# A nanobody against an ATP synthase delta/epsilon domain

The starting design was a nanobody that sat against its target with all three CDRs and part of its framework. The target was the ATP synthase F1 complex delta/epsilon subunit N-terminal domain-containing protein from the Parcubacteria group.

Target sequence: MSENNMHVSVYSLGKTLYEGTVASATLPAEDGVIGILPHHVPLMTALKSGQMAVHTETGEQTFSIAGGFAYTDGKYLVVLAD

Starting nanobody: QVQLQESGGGSVQAGGSLRLSCVASGSIFSIAQTDWYRQAPGKQRELVAGIYSGGSTIYGDFVKGRFTISRDNAKNTVYLQMDSLKPEDTAVYYCAAFIQRSNNLPGVYWGHGTQVTVSS

This is the structural model for those sequences.
């Protein structure tokens, strides 16, 4: 059951803010918070300023971002933060 | 103390329709998003449909306009209307929701699943 994971990379200004394997993520999309689970359909979305979170077996980590862009194919989630 | 329960599954012949419901109960501040996933034996779980807090929706490519996700916020319920069902739609359907129990960021909750069987 917990084998459903995805890899998340969060980059800002050419630096890696976060990289890891997670069970879920939440993103501050322009139309509100959206959630990404493993095997999500491909999605590209703009992000606004706000909190993103990732959920792992060890708990939740949150990040403040100033906006940016996210892409997922259900196996990977890449966030290019401003 | 949050629970999701799916209902509305069952057996239908190809071309038929079913409506699935996902009811959230417990200590709920708000529901940010609800998704339907499905899994057939021996296959990977796949996204069927999702409805975001702003009301926008997404669908898996295989849906091709046959399914419609909707919600009733007053009842904490999300529906999946499934029309023109095909044998390939046979699977266990799960709802997953991003739910705030308080004014914190949402957590993820899953239901137990409901079986859909489509025969030719």
């Amino acid at each position: 059951m917990s084998e459903n994971n995805m890899h998340v990379s969060v980059y800002s200004l050419g630096k890696t803010l976060y990289e890891g394997t997670v069970a879920s993520a939440t993103l501050p999309a322009e139309d509100g918070v959206i959630g990404i689970l493993p095997h999500h359909v491909p999605l590209m979305t703009a992000l606004k300023s706000g909190q993103m979170a990732v959920h792992t077996e060890t708990g939740e980590q949150t990040f403040s971002i100033a906006g940016g862009f996210a892409y997922t194919d259900g196996k990977y989630l890449v966030v290019l933060a401003d | 103390q949050v629970q999701l329960q799916e209902s509305g599954g069952g057996s239908v012949q190809a071309g038929g329709s079913l409506r699935l419901s996902c009811v959230a109960s417990g200590s709920i501040f708000s529901i940010a998003q609800t998704d339907w996933y499905r899994q057939a034996p021996g296959k990977q779980r796949e996204l069927v449909a999702g409805i975001y807090s702003g009301g926008s929706t997404i669908y898996g490519d295989f849906v091709k306009g046959r399914f419609t996700i909707s919600r009733d916020n007053a009842k904490n319920t999300v529906y999946l209307q499934m029309d023109s069902l095909k044998p390939e739609d046979t699977a266990v359907y799960y709802c997953a929701a991003f739910i705030q129990r308080s004014n914190n960021l949402p957590g993820v909750y899953w239901g137990h699943g409901t079986q859909v069987t489509v025969s030719s």

Numbering runs sequentially along each chain, without an antibody scheme. The structures and all effects on binding were computed by a model, not measured.

The binder's framework residues Y37, Q44, L47 and W110 covered a target loop containing L37, H39, H40 and V41. In CDR1, Q33 hydrogen-bonded to the backbone of target G35. In CDR2, Y52 rested against target I34 and hydrogen-bonded to H40, while I58 met target H40 and V41. In CDR3, F98 lay across target T26, G35 and L37. Every substitution below was in the binder, and each variant was made from and compared with the running best.

## CDR3 and CDR2 against the target's strands

F98M was predicted to impair binding severely. The phenylalanine had covered target T26, G35 and L37, and with methionine the model could not place the binder reliably. Glycine leaves a strand's backbone exposed, so a flat ring may suit this surface better than a flexible chain.

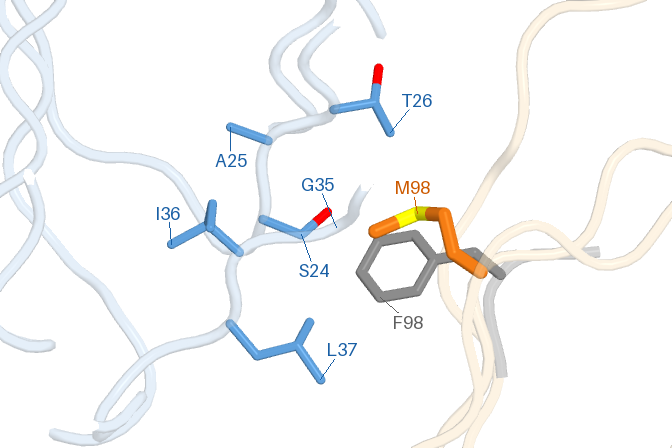
F98M beside target T26, G35 and L37, with the old side chain in gray, the new one in orange and the target's residues in blue. In every panel, a dashed line is a polar contact in that particular model; the discussion ignores those that don't recur across predictions.

Y52W, F98Y and L105I together weakened the modelled interaction. W52 kept the contact with target I34 but lacked the hydrogen bond to H40, which binder I58 also stopped touching. Y98 covered the same residues as phenylalanine, and I105 settled against target Q51 and A53, which leucine had only grazed. The loosening around H40 may have contributed.

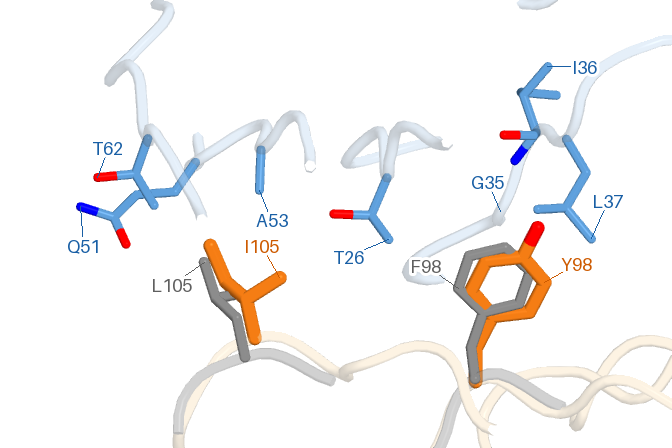
F98Y and L105I with target T26, G35, L37, Q51 and A53.

Y52W alone was predicted to be strongly deleterious. Tyrosine had bridged target I34 and H40, whereas tryptophan left no dependable arrangement of the complex. The larger ring may have fitted poorly, although the contacts did not explain why it did less harm in the preceding combination.

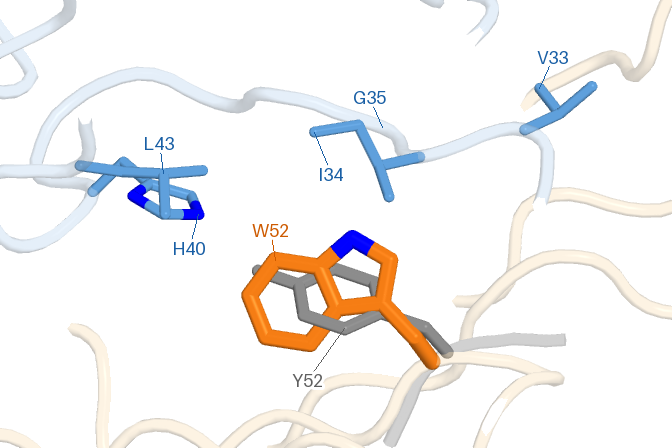
Y52W near target I34, H40 and L43.

L105Y was predicted to be neutral. Where leucine had brushed the surface, tyrosine lay against target Q51, M52, A53 and T62, hydrogen-bonding to Q51 and to the backbones of Q51 and M52. New hydrogen bonds replace bonds to water, which may be why they brought no net gain. The starting design remained the running best.

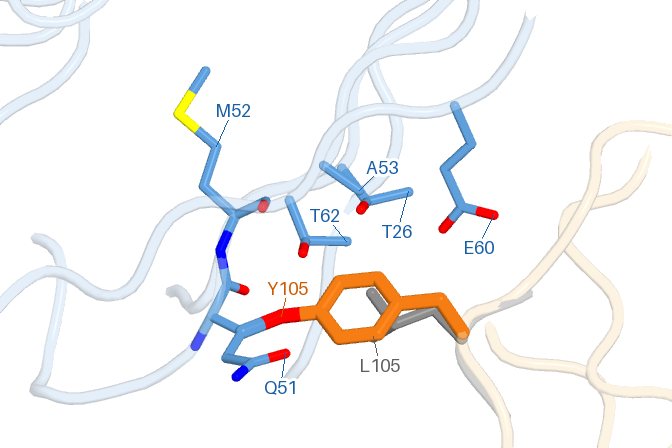
L105Y beside target Q51, M52, A53 and T62.

F98H made the nanobody far less likely to bind, by the model, which found no convincing placement for it. Histidine is flat, but smaller and more polar than phenylalanine, so it was probably a poor cover for target G35 and L37.

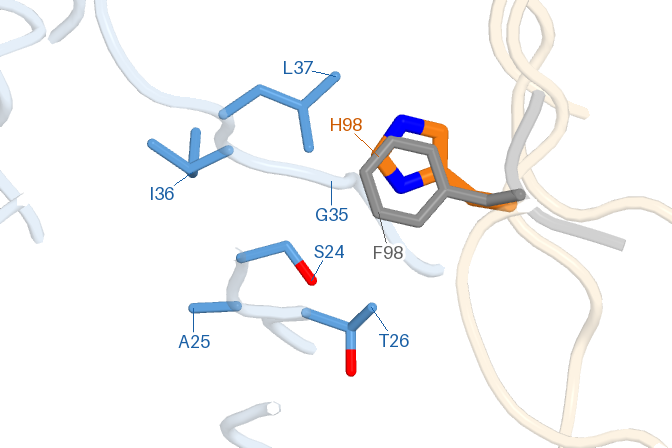
F98H near target T26, G35 and L37.

Q33F, F98S and P106A were together predicted to diminish binding sharply, and the binder's position became uncertain. They removed the side chain bonded to target G35, the ring over T26 and L37, and a proline that skimmed H55. Either of the first two losses could have mattered, but this variant did not separate them.

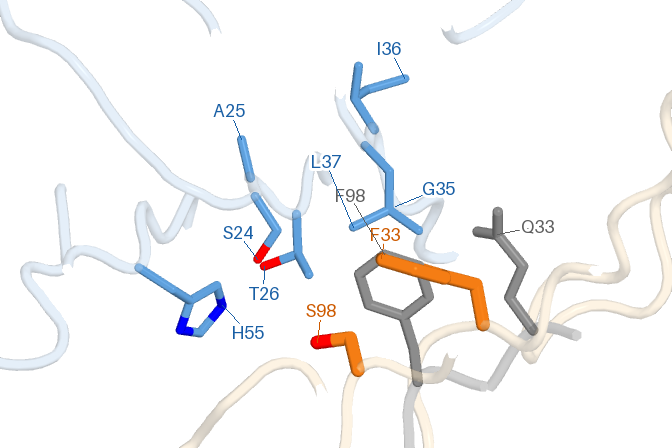
Q33F and F98S with target T26, G35, L37 and H55.

## Light contacts with the L37–V41 loop

Y59E left predicted binding essentially unchanged and was not kept. Tyrosine and glutamate both made only glancing contact with target V41, so this CDR2 position was probably too peripheral for its charge to matter.

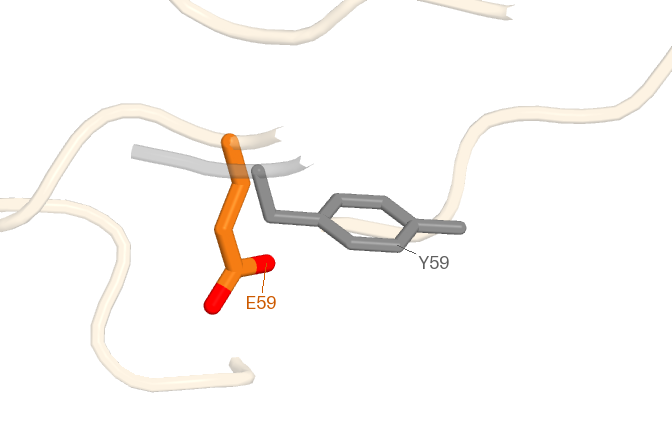
Y59E, with no target residue close enough to be drawn.

A96M was predicted to impair binding heavily. Alanine, at the base of CDR3, had just reached target L37, and methionine gave no reliable complex. Binder Y37, F98 and W110 already surrounded that leucine, so there may have been no room for a longer side chain.

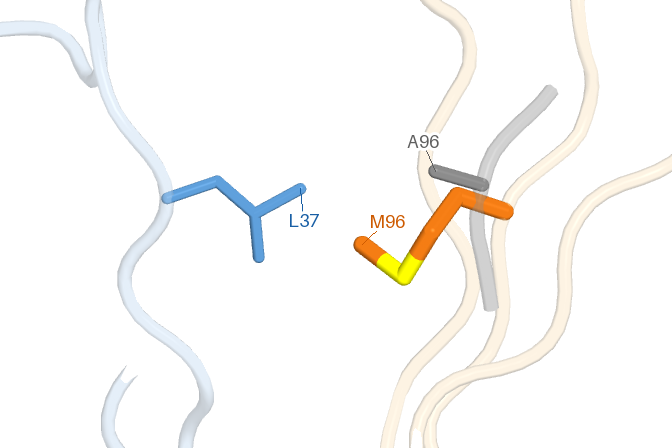
A96M next to target L37.

## CDR1 and CDR2 along I34 and G35

With Q33S, D35M and Y52S, the modelled interaction became much weaker and the binder had no settled position. The serines shortened the residues that had reached target G35, I34 and H40, while methionine replaced an aspartate at the edge of target L37. Lost reach and crowding were both plausible, and neither was isolated.

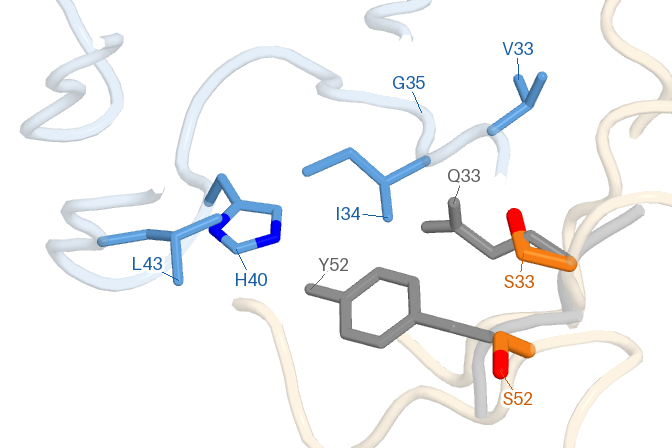
Q33S and Y52S near target I34, G35 and H40, with the variant laid onto the earlier design's pose.

Q33N was predicted to improve binding. Asparagine kept the hydrogen bond to the backbone of target G35 but gave up glutamine's packing there, and binder F98 gained contact with target S24 and I36. The shorter amide may have let the ring seat more fully. This variant became the running best.

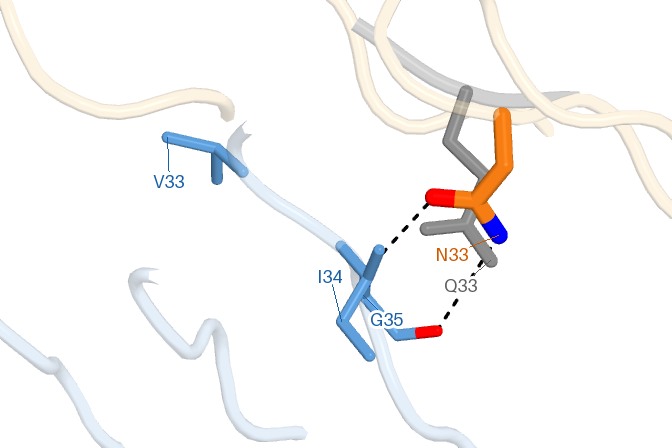
Q33N beside target V33, I34 and G35.

N33D, F98R and L105I were jointly predicted to be highly deleterious, and no trustworthy complex emerged. Aspartate cannot donate a hydrogen bond as the amide could at target G35, and arginine put a charge where the ring had covered I36 and L37. Both seemed likelier causes than the mild change beside target Q51, though all three came together.

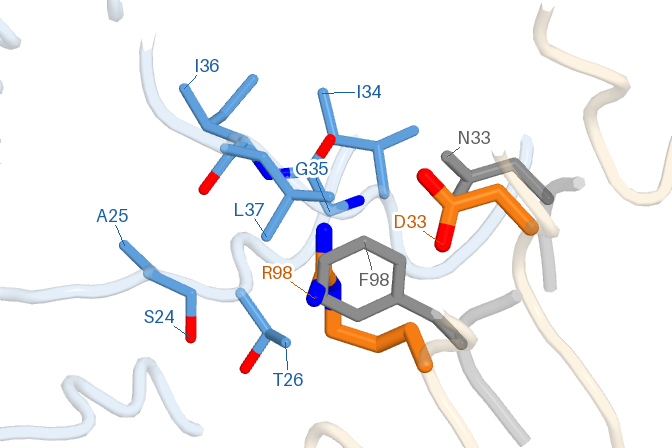
F98R and N33D with target T26, G35, I36 and L37.

Y52F strengthened the modelled interaction and was carried forward. In the running best, Y52 had already lost its hydrogen bond to target H40, and both rings simply leaned on target I34. Removing a hydroxyl that no longer had a target partner may have made the ring easier to bury.

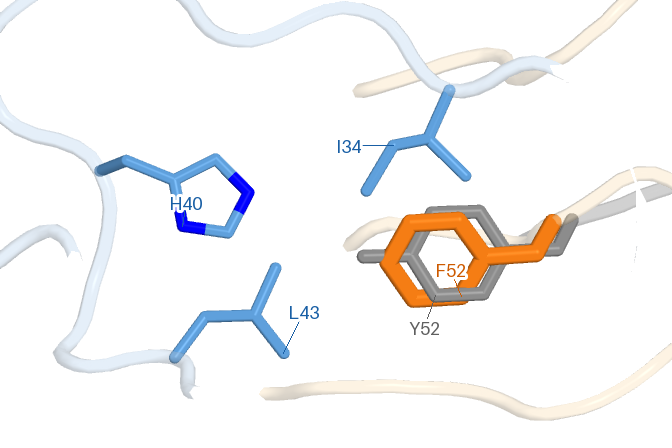
Y52F beside target I34, H40 and L43.

## The central patch and its surroundings

F29S, G54N and G107N were together predicted to boost binding, and all three entered the running best. None of the original residues had touched the target steadily, and S29 did not either. N54 grazed target D31, while N107 lay against target H55 and hydrogen-bonded to it. Binder A32 also gained target V33, and L105 gained T62. The bond to H55 was an appealing explanation, but no variant tested it alone.

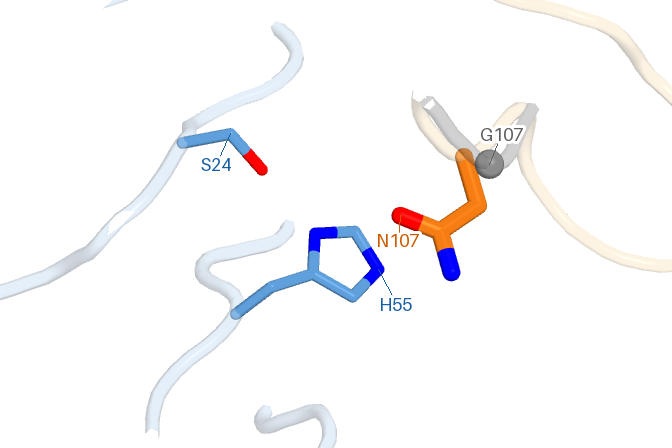
G107N with target S24 and H55.

L105I had no appreciable effect on predicted binding and was not retained. Isoleucine kept leucine's contacts with target Q51 and T62 and added T26 and A53. As with tyrosine, touching more of this patch brought no advantage.

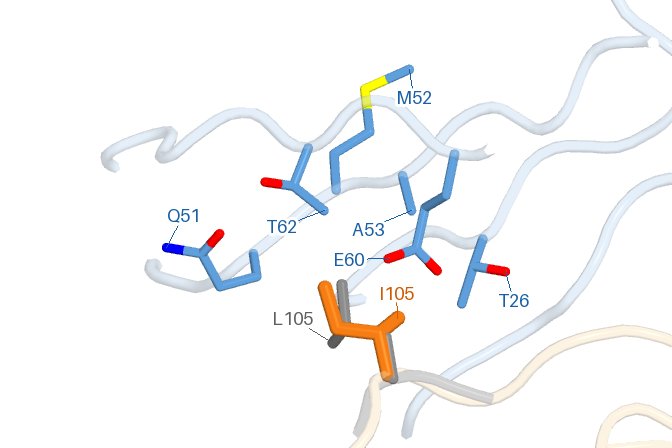
L105I near target T26, Q51, A53 and T62.

F98W was predicted to diminish binding. Tryptophan still covered target S24, G35, I36 and L37, but exchanged T26 for A25. Binder N54 gained a hydrogen bond to target D31, while binder A32, I58 and L105 lost target V33, H40 and T62, respectively. These scattered losses suggested that the larger ring had shifted the whole binder.

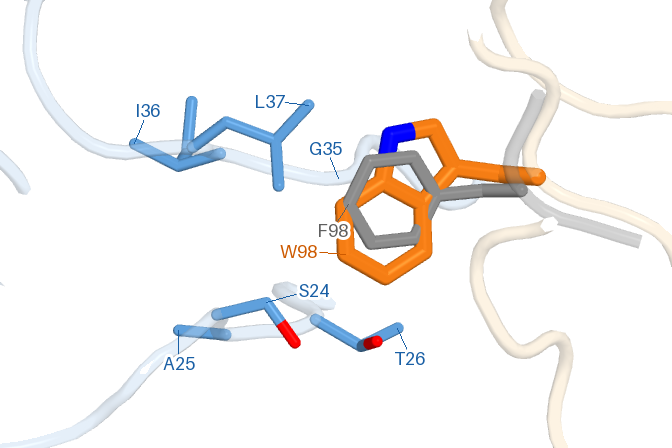
F98W over target S24, A25, G35, I36 and L37.

N33F, S53K and L105G made binding much less likely, by the model, which could no longer dock the nanobody with confidence. They removed the amide bonded to target G35, put lysine where serine had skirted target D31, G32 and V33, and deleted the side chain against Q51 and T62. Losing the backbone bond was one possible cause among several.

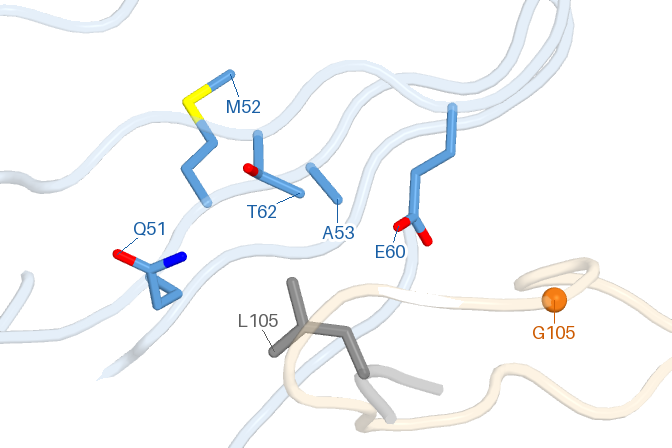
L105G near target Q51, A53 and T62, with the variant laid onto the earlier design's pose.

I58V was predicted to be about neutral, so isoleucine stayed. Valine held on to target V41 but no longer reached H40, and binder A32 lost target V33. Those lost contacts apparently contributed little.

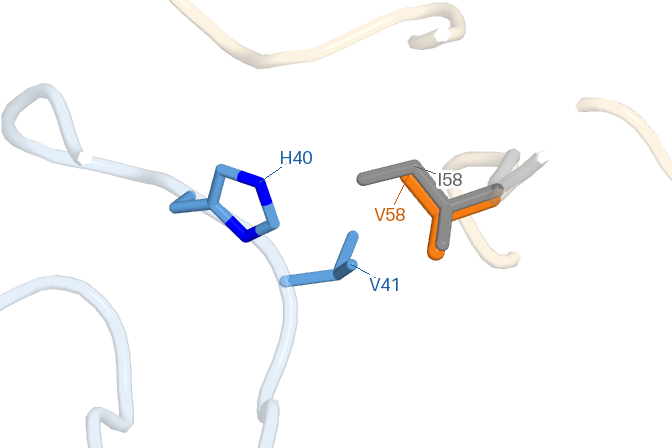
I58V beside target H40 and V41.

## What the target wants from a binder

The best design overall carried F29S, Q33N, Y52F, G54N and G107N. It was predicted to bind far better than the start, with a confidently modelled interface.

Final nanobody: QVQLQESGGGSVQAGGSLRLSCVASGSISSIANTDWYRQAPGKQRELVAGIFSNGSTIYGDFVKGRFTISRDNAKNTVYLQMDSLKPEDTAVYYCAAFIQRSNNLPNVYWGHGTQVTVSS

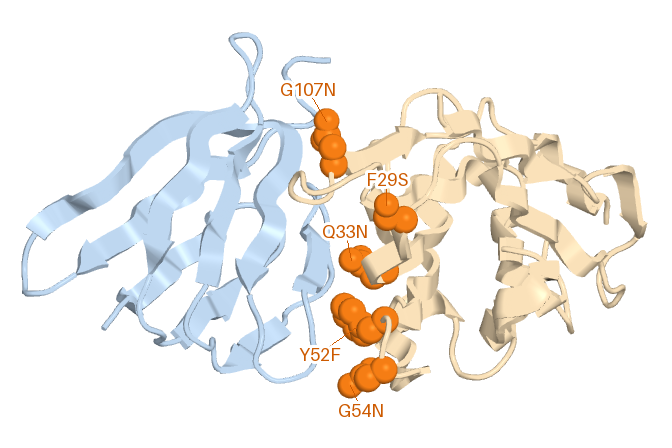
The whole final complex, with the target in pale blue, the binder in pale orange and the side chains that differ from the start as orange spheres.

The predictions favor a closely fitted cover over the target's stretch from I34 to L37. At binder position 98 they favor phenylalanine, spanning target S24, T26, G35, I36 and L37. At 33 they favor a short amide bonded to the G35 backbone, and at 52 a phenyl ring against target I34. Binder Y37, Q44, L47 and W110 hold the target's L37–V41 loop, though they were never varied.

Around this core, the predictions favor S29, N54 and N107 as a set, with N107 bonded to target H55. They tolerate isoleucine or valine at binder position 58, tyrosine or glutamate at 59, and leucine, isoleucine or tyrosine at 105, where extra contacts earned nothing.

The predictions disfavor methionine, histidine or tryptophan at binder position 98, tryptophan at 52, and methionine in place of the small A96. Variants that removed the amide at 33 or put serine or arginine at 98 also fared badly in the model, though always alongside other substitutions.